Minibinder design against a DjlA N-terminal domain protein

A tryptophan, followed directly by an arginine on the same helix, marked the site addressed on this target, a co-chaperone DjlA N-terminal domain-containing protein from Alphaproteobacteria. The binder was a helical minibinder of 93 residues. All structures and binding effects here were model predictions, and experiments might show something different.

Target sequence: MWQKIKSFTDKLMGQKLSGADLQDDEFQLAAVALMVHAARIDGFYSAEEARVMHRQIQKHFDISEEEATLLIKDADNAERDAIDLYKFTRKLNDELDNDGRKEIVRMLWKIVLADNEITPFEDNLIWRVSELLGVSTNDRIALREAVKASL

Starting binder sequence: SLEELYELEEKAAKEWEKKQPKEAKDPKLVYFINNAIEFYIWSWYREGDKFIDKASKEIRKFYAKFFKDSGILDRLLPLLKEVVEKFQKEKSQ

A model of the two together, with the target as the first chain:
């Protein structure tokens, strides 16, 4: 949970009541929850998938290793108990444009392709996320191929 | 619609919990049950009735080891089929 960072920024900026800061923290949580879900869809995820996910989160959200660890832990808890894919993707749709939505799909491909294997469950999940984010089938496939080529 | 799919997933999860309350409370099993429900419902949406048997086979193949001595899949998969069939019937009326 990102309450420490949010509390710090609220304290400095006086933005406790601002929806924008709350949405930023909820955005990060929703995005990471999708990544955890993708990594775990067919069982427990490997150390390799965990390492890739951790690096992707630090890089794309520009946060420290410690902050990424806390965010992954919070997202893992949020994802564990829910059929919440719609809720997570709705948070992302509220804040992302089409390019941002494609970037989410790219990150999911990077995680599930970490060991060069895609299960039917992982393929199905990324398709579901793409449908919910409005990422076209052509774009989803192009992103998969681009990620595969970069491995 | 995608909203209807999420309502169907929720309905399936609630019907399972109602019939199997003890097993529905084990957090490990709840996680894998929900993943199986999602995969089944969306596979049906993506591929239609032709994929229902294939979705059931894939779920058994990958998730049997997580439910190993419980008979959970033998109870879950027919319930999911009933949920989907009831939804189709209501929609066609």
């Amino acid at each position: 949970m990102w309450q420490k960072i949010k509390s710090f920024t609220d304290k400095l900026m006086g933005q406790k009541l601002s929806g924008a800061d709350l949405q930023d923290d909820e955005f990060q949580l929703a995005a990471v929850a999708l990544m955890v879900h993708a990594a775990r869809i067919d069982g427990f995820y490997s150390a390799e998938e965990a390492r890739v996910m951790h690096r992707q989160i630090q890089k794309h959200f520009d946060i420290s290793e410690e902050e990424a660890t806390l965010l992954i832990k919070d997202a893992d808890n949020a994802e564990r108990d829910a059929i919440d894919l719609y809720k997570f993707t709705r948070k992302l749709n509220d804040e992302l444009d089409n390019d941002g939505r494609k970037e989410i799909v790219r990150m999911l491909w990077k995680i599930v392709l970490a060991d060069n294997e895609i299960t039917p469950f992982e393929d199905n999940l990324i398709w579901r996320v793409s449908e919910l984010l409005g990422v076209s089938t052509n774009d989803r496939i192009a992103l998969r191929e681009a990620v595969k080529a970069s491995l | 619609s995608l909203e209807e799919l999420y309502e169907l997933e929720e309905k399936a999860a609630k019907e399972w919990e109602k019939k199997q309350p003890k097993e529905a409370k084990d957090p490990k099993l709840v996680y894998f049950i929900n993943n199986a429900i999602e995969f089944y419902i969306w596979s049906w949406y993506r591929e239609g009735d032709k994929f229902i048997d294939k979705a059931s086979k894939e779920i058994r193949k990958f998730y049997a080891k997580f439910f190993k001595d419980s008979g959970i899949l033998d109870r879950l998969l027919p319930l999911l089929k009933e949920v989907v069939e009831k939804f189709q019937k209501e929609k066609s009326q």

In the starting model, binder helix 3 lay across the site, with W42 against target W127, R128 and L132. Helix 1 reached target Y86, and helix 4 covered target P120 and F121. Each candidate was made from, and compared with, the best design so far, called the parent. Substitutions always refer to the binder.

1. Y6K, in helix 1, was computed to be favorable and became the parent. The tyrosine had rested against target L85, Y86 and L132. The lysine kept only Y86, through packing and a backbone hydrogen bond, while binder E9 gained packing and a hydrogen bond with the same residue. A slimmer side chain may have let the helix settle around Y86, outweighing losses elsewhere, such as the hydrogen bond from binder E38 to target H37.

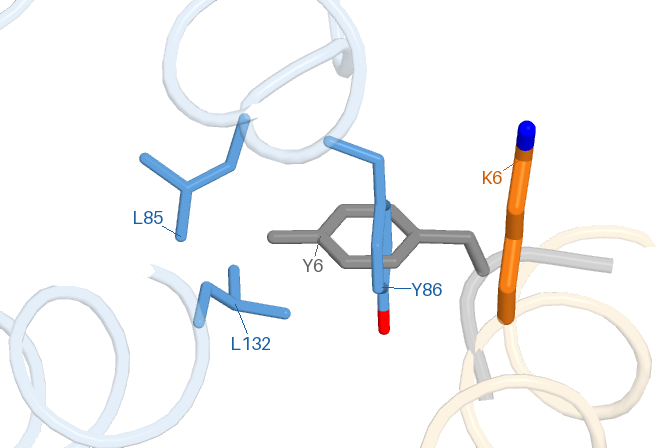
Y6K beside target L85, Y86 and L132, with the old side chain gray, the new one orange and target residues blue. Only one of the repeated predictions is pictured each time, with dashes for its possible hydrogen bonds; the description keeps to bonds found in a majority of the models.

2. With N34Y/R46E/Y63F, computed binding went down sharply, and the parent was kept. In helix 3, N34 had grazed target I83, and R46 had lain on target W127 near the like-charged R140. Y63, in helix 4, had touched target F121. An acid near R140 might seem attractive, but the candidate could not be placed reliably on the target, and no single substitution could be blamed.

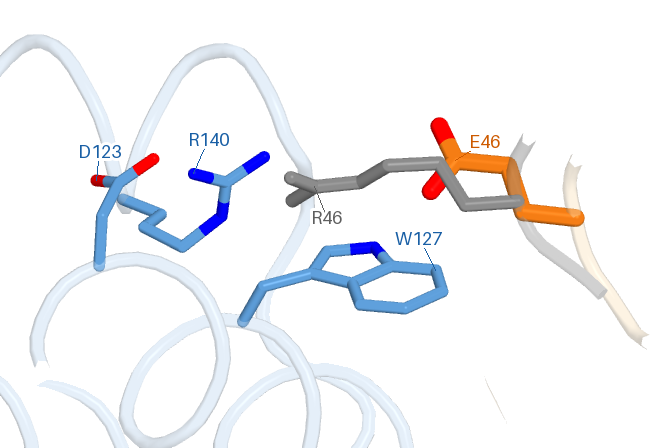
R46E with target D123, W127 and R140.

3. The modelled interface deteriorated with E38T, which was dropped. The helix 3 glutamate had formed a salt bridge with target R128, whereas threonine merely packed against it. The short, branched side chain probably could not reach far enough to give the arginine a polar partner.

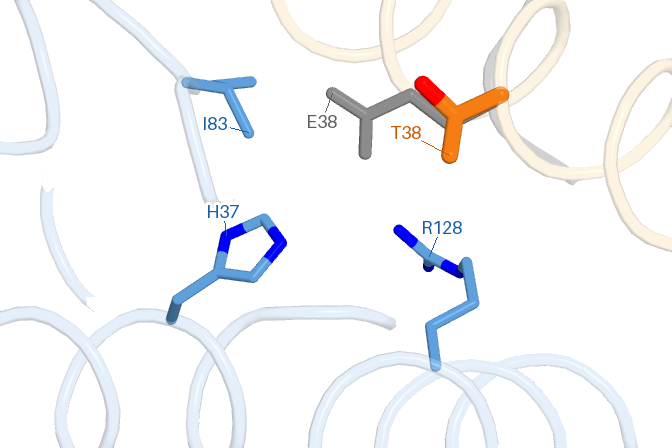
E38T with target H37, I83 and R128.

4. E38D left computed binding about level, so the parent stayed. Aspartate preserved the salt bridge to target R128, and binder Y45 picked up contact with target W127. A shorter side chain thus seemed tolerable as long as it still paired with the arginine.

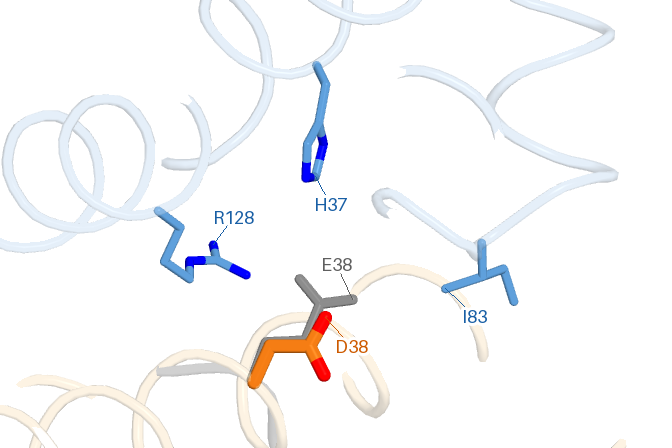
E38D with target H37, I83 and R128.

5. F39Y/E58Q/F66M was computed to be unfavorable and was not kept. In helix 3, tyrosine 39 retained target F121 and N124 but lost P120. In helix 4, glutamine 58 only brushed target P120, and methionine 66 held target G43 but not D42. Thinner packing may have been the cost, though it could not be assigned to one position.

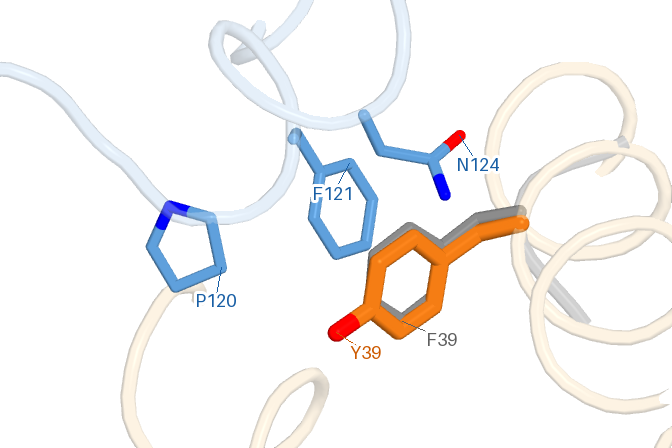
F39Y with target P120, F121 and N124.

6. Computed binding went down with K6F/N34W/F62M, leaving the parent in place. Phenylalanine 6 packed against target Y86 and L132, but the backbone hydrogen bond vanished, as did the contacts of binder E9 with Y86. Tryptophan 34 rested on target I83, and methionine 62 added target D42 to T119 and F121. The loss around Y86 echoed the starting design, which also had a ring at position 6, although the other substitutions may have contributed.

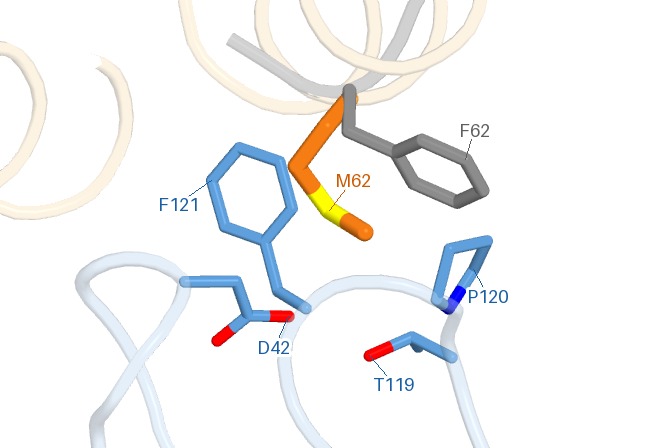
F62M with target D42, T119, P120 and F121.

7. K6W/E38N/R46F made the modelled interface deteriorate severely and was discarded. It replaced the lysine on target Y86, the acid paired with target R128 and the arginine on target W127 all at once. No dependable binding arrangement emerged, so there were no new contacts to interpret.

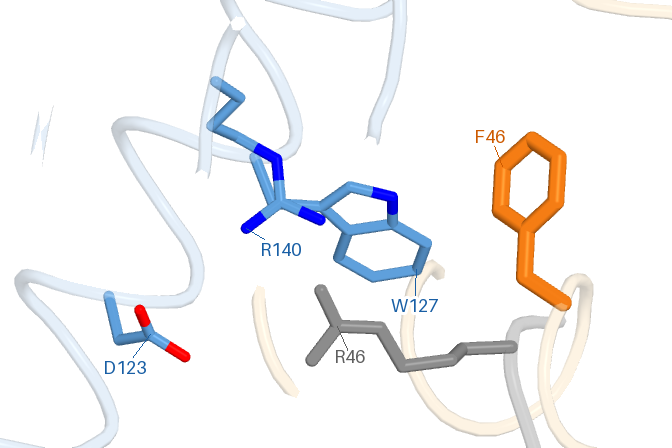
R46F with target D123, W127 and R140.

8. Y31E, in helix 3, was computed to be unfavorable, and the tyrosine was retained. It had hydrogen-bonded to target H37 and lain against H37, R40 and E79. Glutamate made a salt bridge with R40 but sat close to the acidic E79. The new ion pair apparently did not repay that repulsion and the loss of the ring.

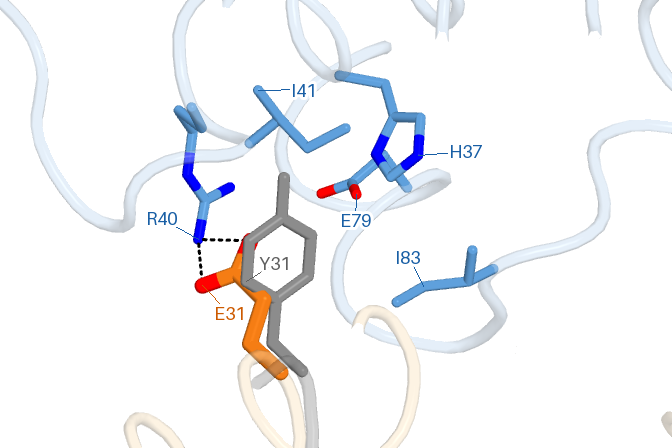
Y31E with target H37, R40, I41, E79 and I83.

9. For K65E, in helix 4, computed binding went down and the parent stood. Neither side chain touched the target persistently, and binder E58 and F66 actually gained packing on target P120 and F44, respectively. The contacts did not explain this result.

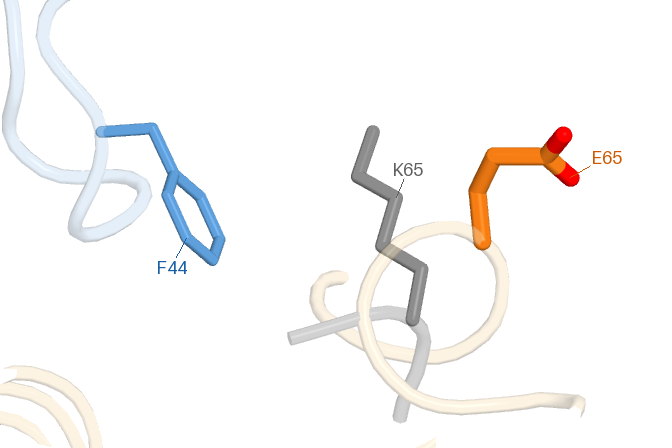
K65E with target F44.

10. The modelled interface improved with F62Y, giving a new parent. The helix 4 phenylalanine had covered target T119 and F121, and tyrosine extended this to P120. Binder E58 also settled onto P120, and binder Y31 gained a hydrogen bond to the backbone of target H37. The hydroxyl showed no hydrogen bond of its own, so the benefit probably came from a closer fit, as aromatic rings pack well on proline.

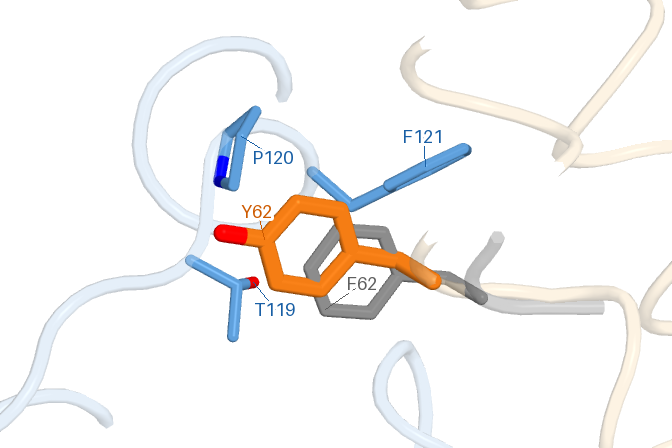
F62Y with target T119, P120 and F121.

11. L5N, in helix 1, was computed to be strongly unfavorable and was rejected. Leucine had only grazed target Y86, and asparagine made no lasting contact. However, binder K6 and E9 both lost their hydrogen bonds with Y86. Asparagine is polar and a poor helix former, so it may have disturbed the helix that presented these residues.

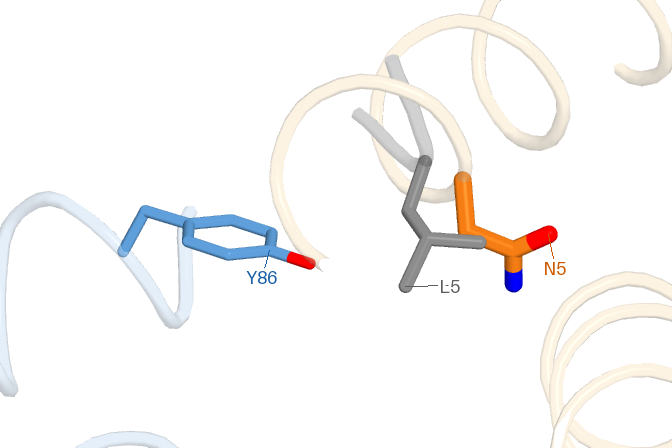
L5N with target Y86.

12. Computed binding went up with L2F/F32W/E58I, and all three were carried forward. In helix 1, phenylalanine 2 added target E131 to the leucine's contact with L132. Tryptophan 32, in helix 3, stayed on target G43, while isoleucine 58 covered target F121 as well as P120. Binder W42 gained a hydrogen bond to target Y86, though binder Y31 lost packing on target H37 and R40 and its bond to the H37 backbone. Broader nonpolar coverage plausibly helped, but the individual contributions were not separated.

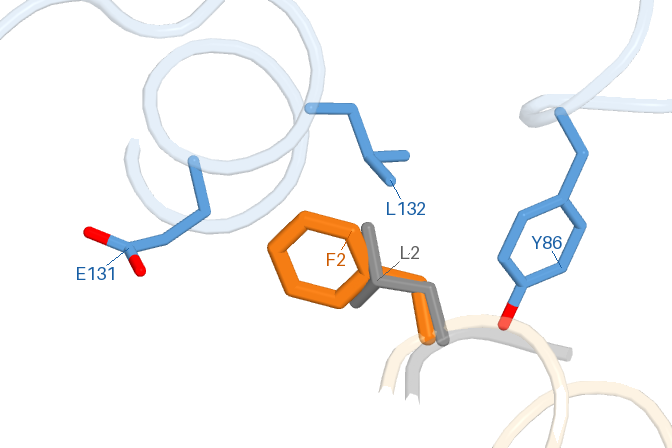
L2F with target Y86, E131 and L132.

13. K91Q was computed to be roughly neutral and was not adopted. This helix 5 position had no stable target contact with either side chain, consistent with its charge mattering little.

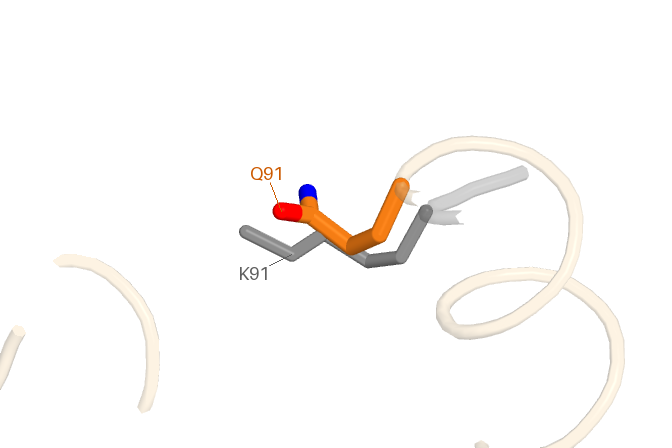
K91Q, with no target residue near enough to draw.

14. After K54E, the modelled interface was about as good as before, and the parent remained. The charge reversal lay in helix 4, where neither the lysine nor the glutamate engaged the target.

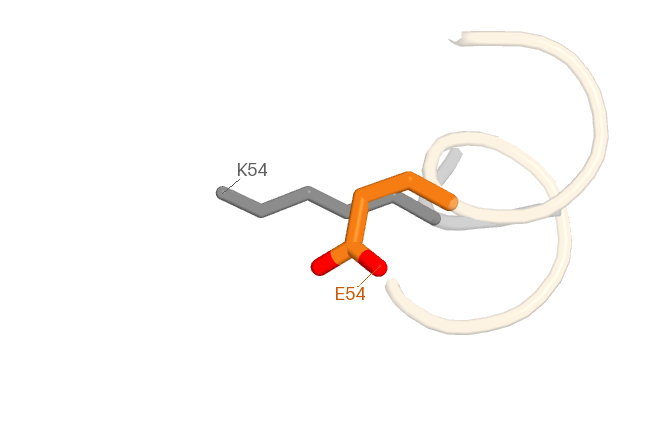
K54E, with no target residue within drawing range.

15. Computed binding barely moved with Q88D, which was set aside. Both residues, in helix 5, stayed clear of the target. The hydrogen bond between binder Y31 and target H37 disappeared without evident cost.

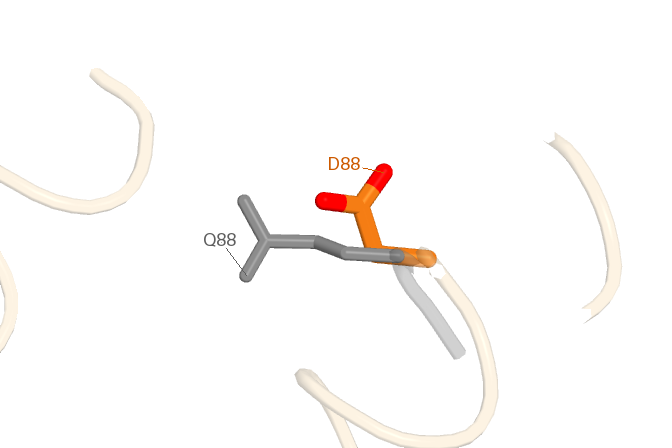
Q88D, with no target residue close enough to be shown.

16. E38Q was computed to be favorable and became the parent. Glutamine traded the salt bridge with target R128 for a hydrogen bond and added another to the backbone of target I83. Binder V30 reached target D81, and binder Y31 regained its packing on target H37 and R40. An amide can donate as well as accept hydrogen bonds, which probably let it link the arginine and the loop as neither acid had.

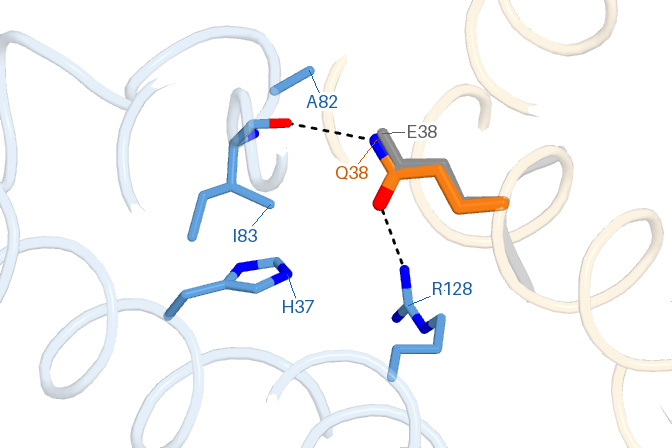
E38Q with target H37, A82, I83 and R128.

This last parent was the best design overall. It carried L2F/Y6K/F32W/E38Q/E58I/F62Y, and its confidently modelled interface was predicted to be far better than that of the starting design.

Final binder sequence: SFEELKELEEKAAKEWEKKQPKEAKDPKLVYWINNAIQFYIWSWYREGDKFIDKASKIIRKYYAKFFKDSGILDRLLPLLKEVVEKFQKEKSQ

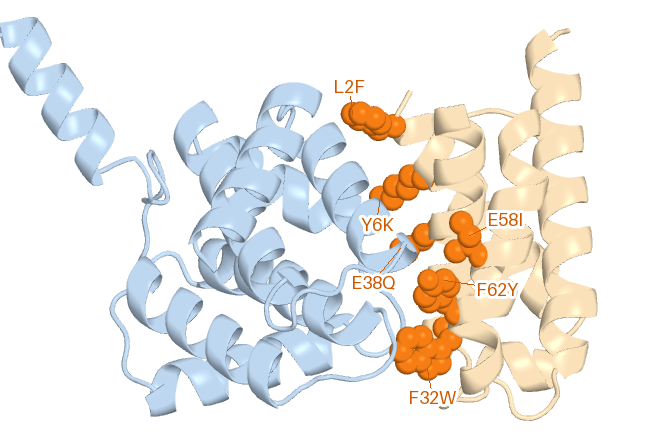
The final complex, with the target pale blue, the binder pale orange and side chains that differ from the start as orange spheres.

Overall, the predictions favored a binder with nonpolar cover over two patches of the target. Binder F39, I58, I59, Y62 and Y63 gathered around target P120 and F121, with tyrosine preferred to phenylalanine at 62. Binder W42, never varied, spanned target Y86, W127, R128, E131 and L132, with F2 alongside. Between these patches, position 38 needed a polar partner for target R128, best supplied by glutamine. Target Y86 was best served by binder K6 and E9 with L5 intact, and target H37 and R40 by tyrosine at 31.

The predictions argued against an acid at binder position 31, threonine at 38, asparagine at 5 and, for unclear reasons, glutamate at 65. Aromatic residues at 6 also fared poorly, though only tyrosine was compared in isolation. Binder R46 remained unresolved, since it was replaced only alongside other residues, and the substitutions at 54, 88 and 91 offered no predicted gain.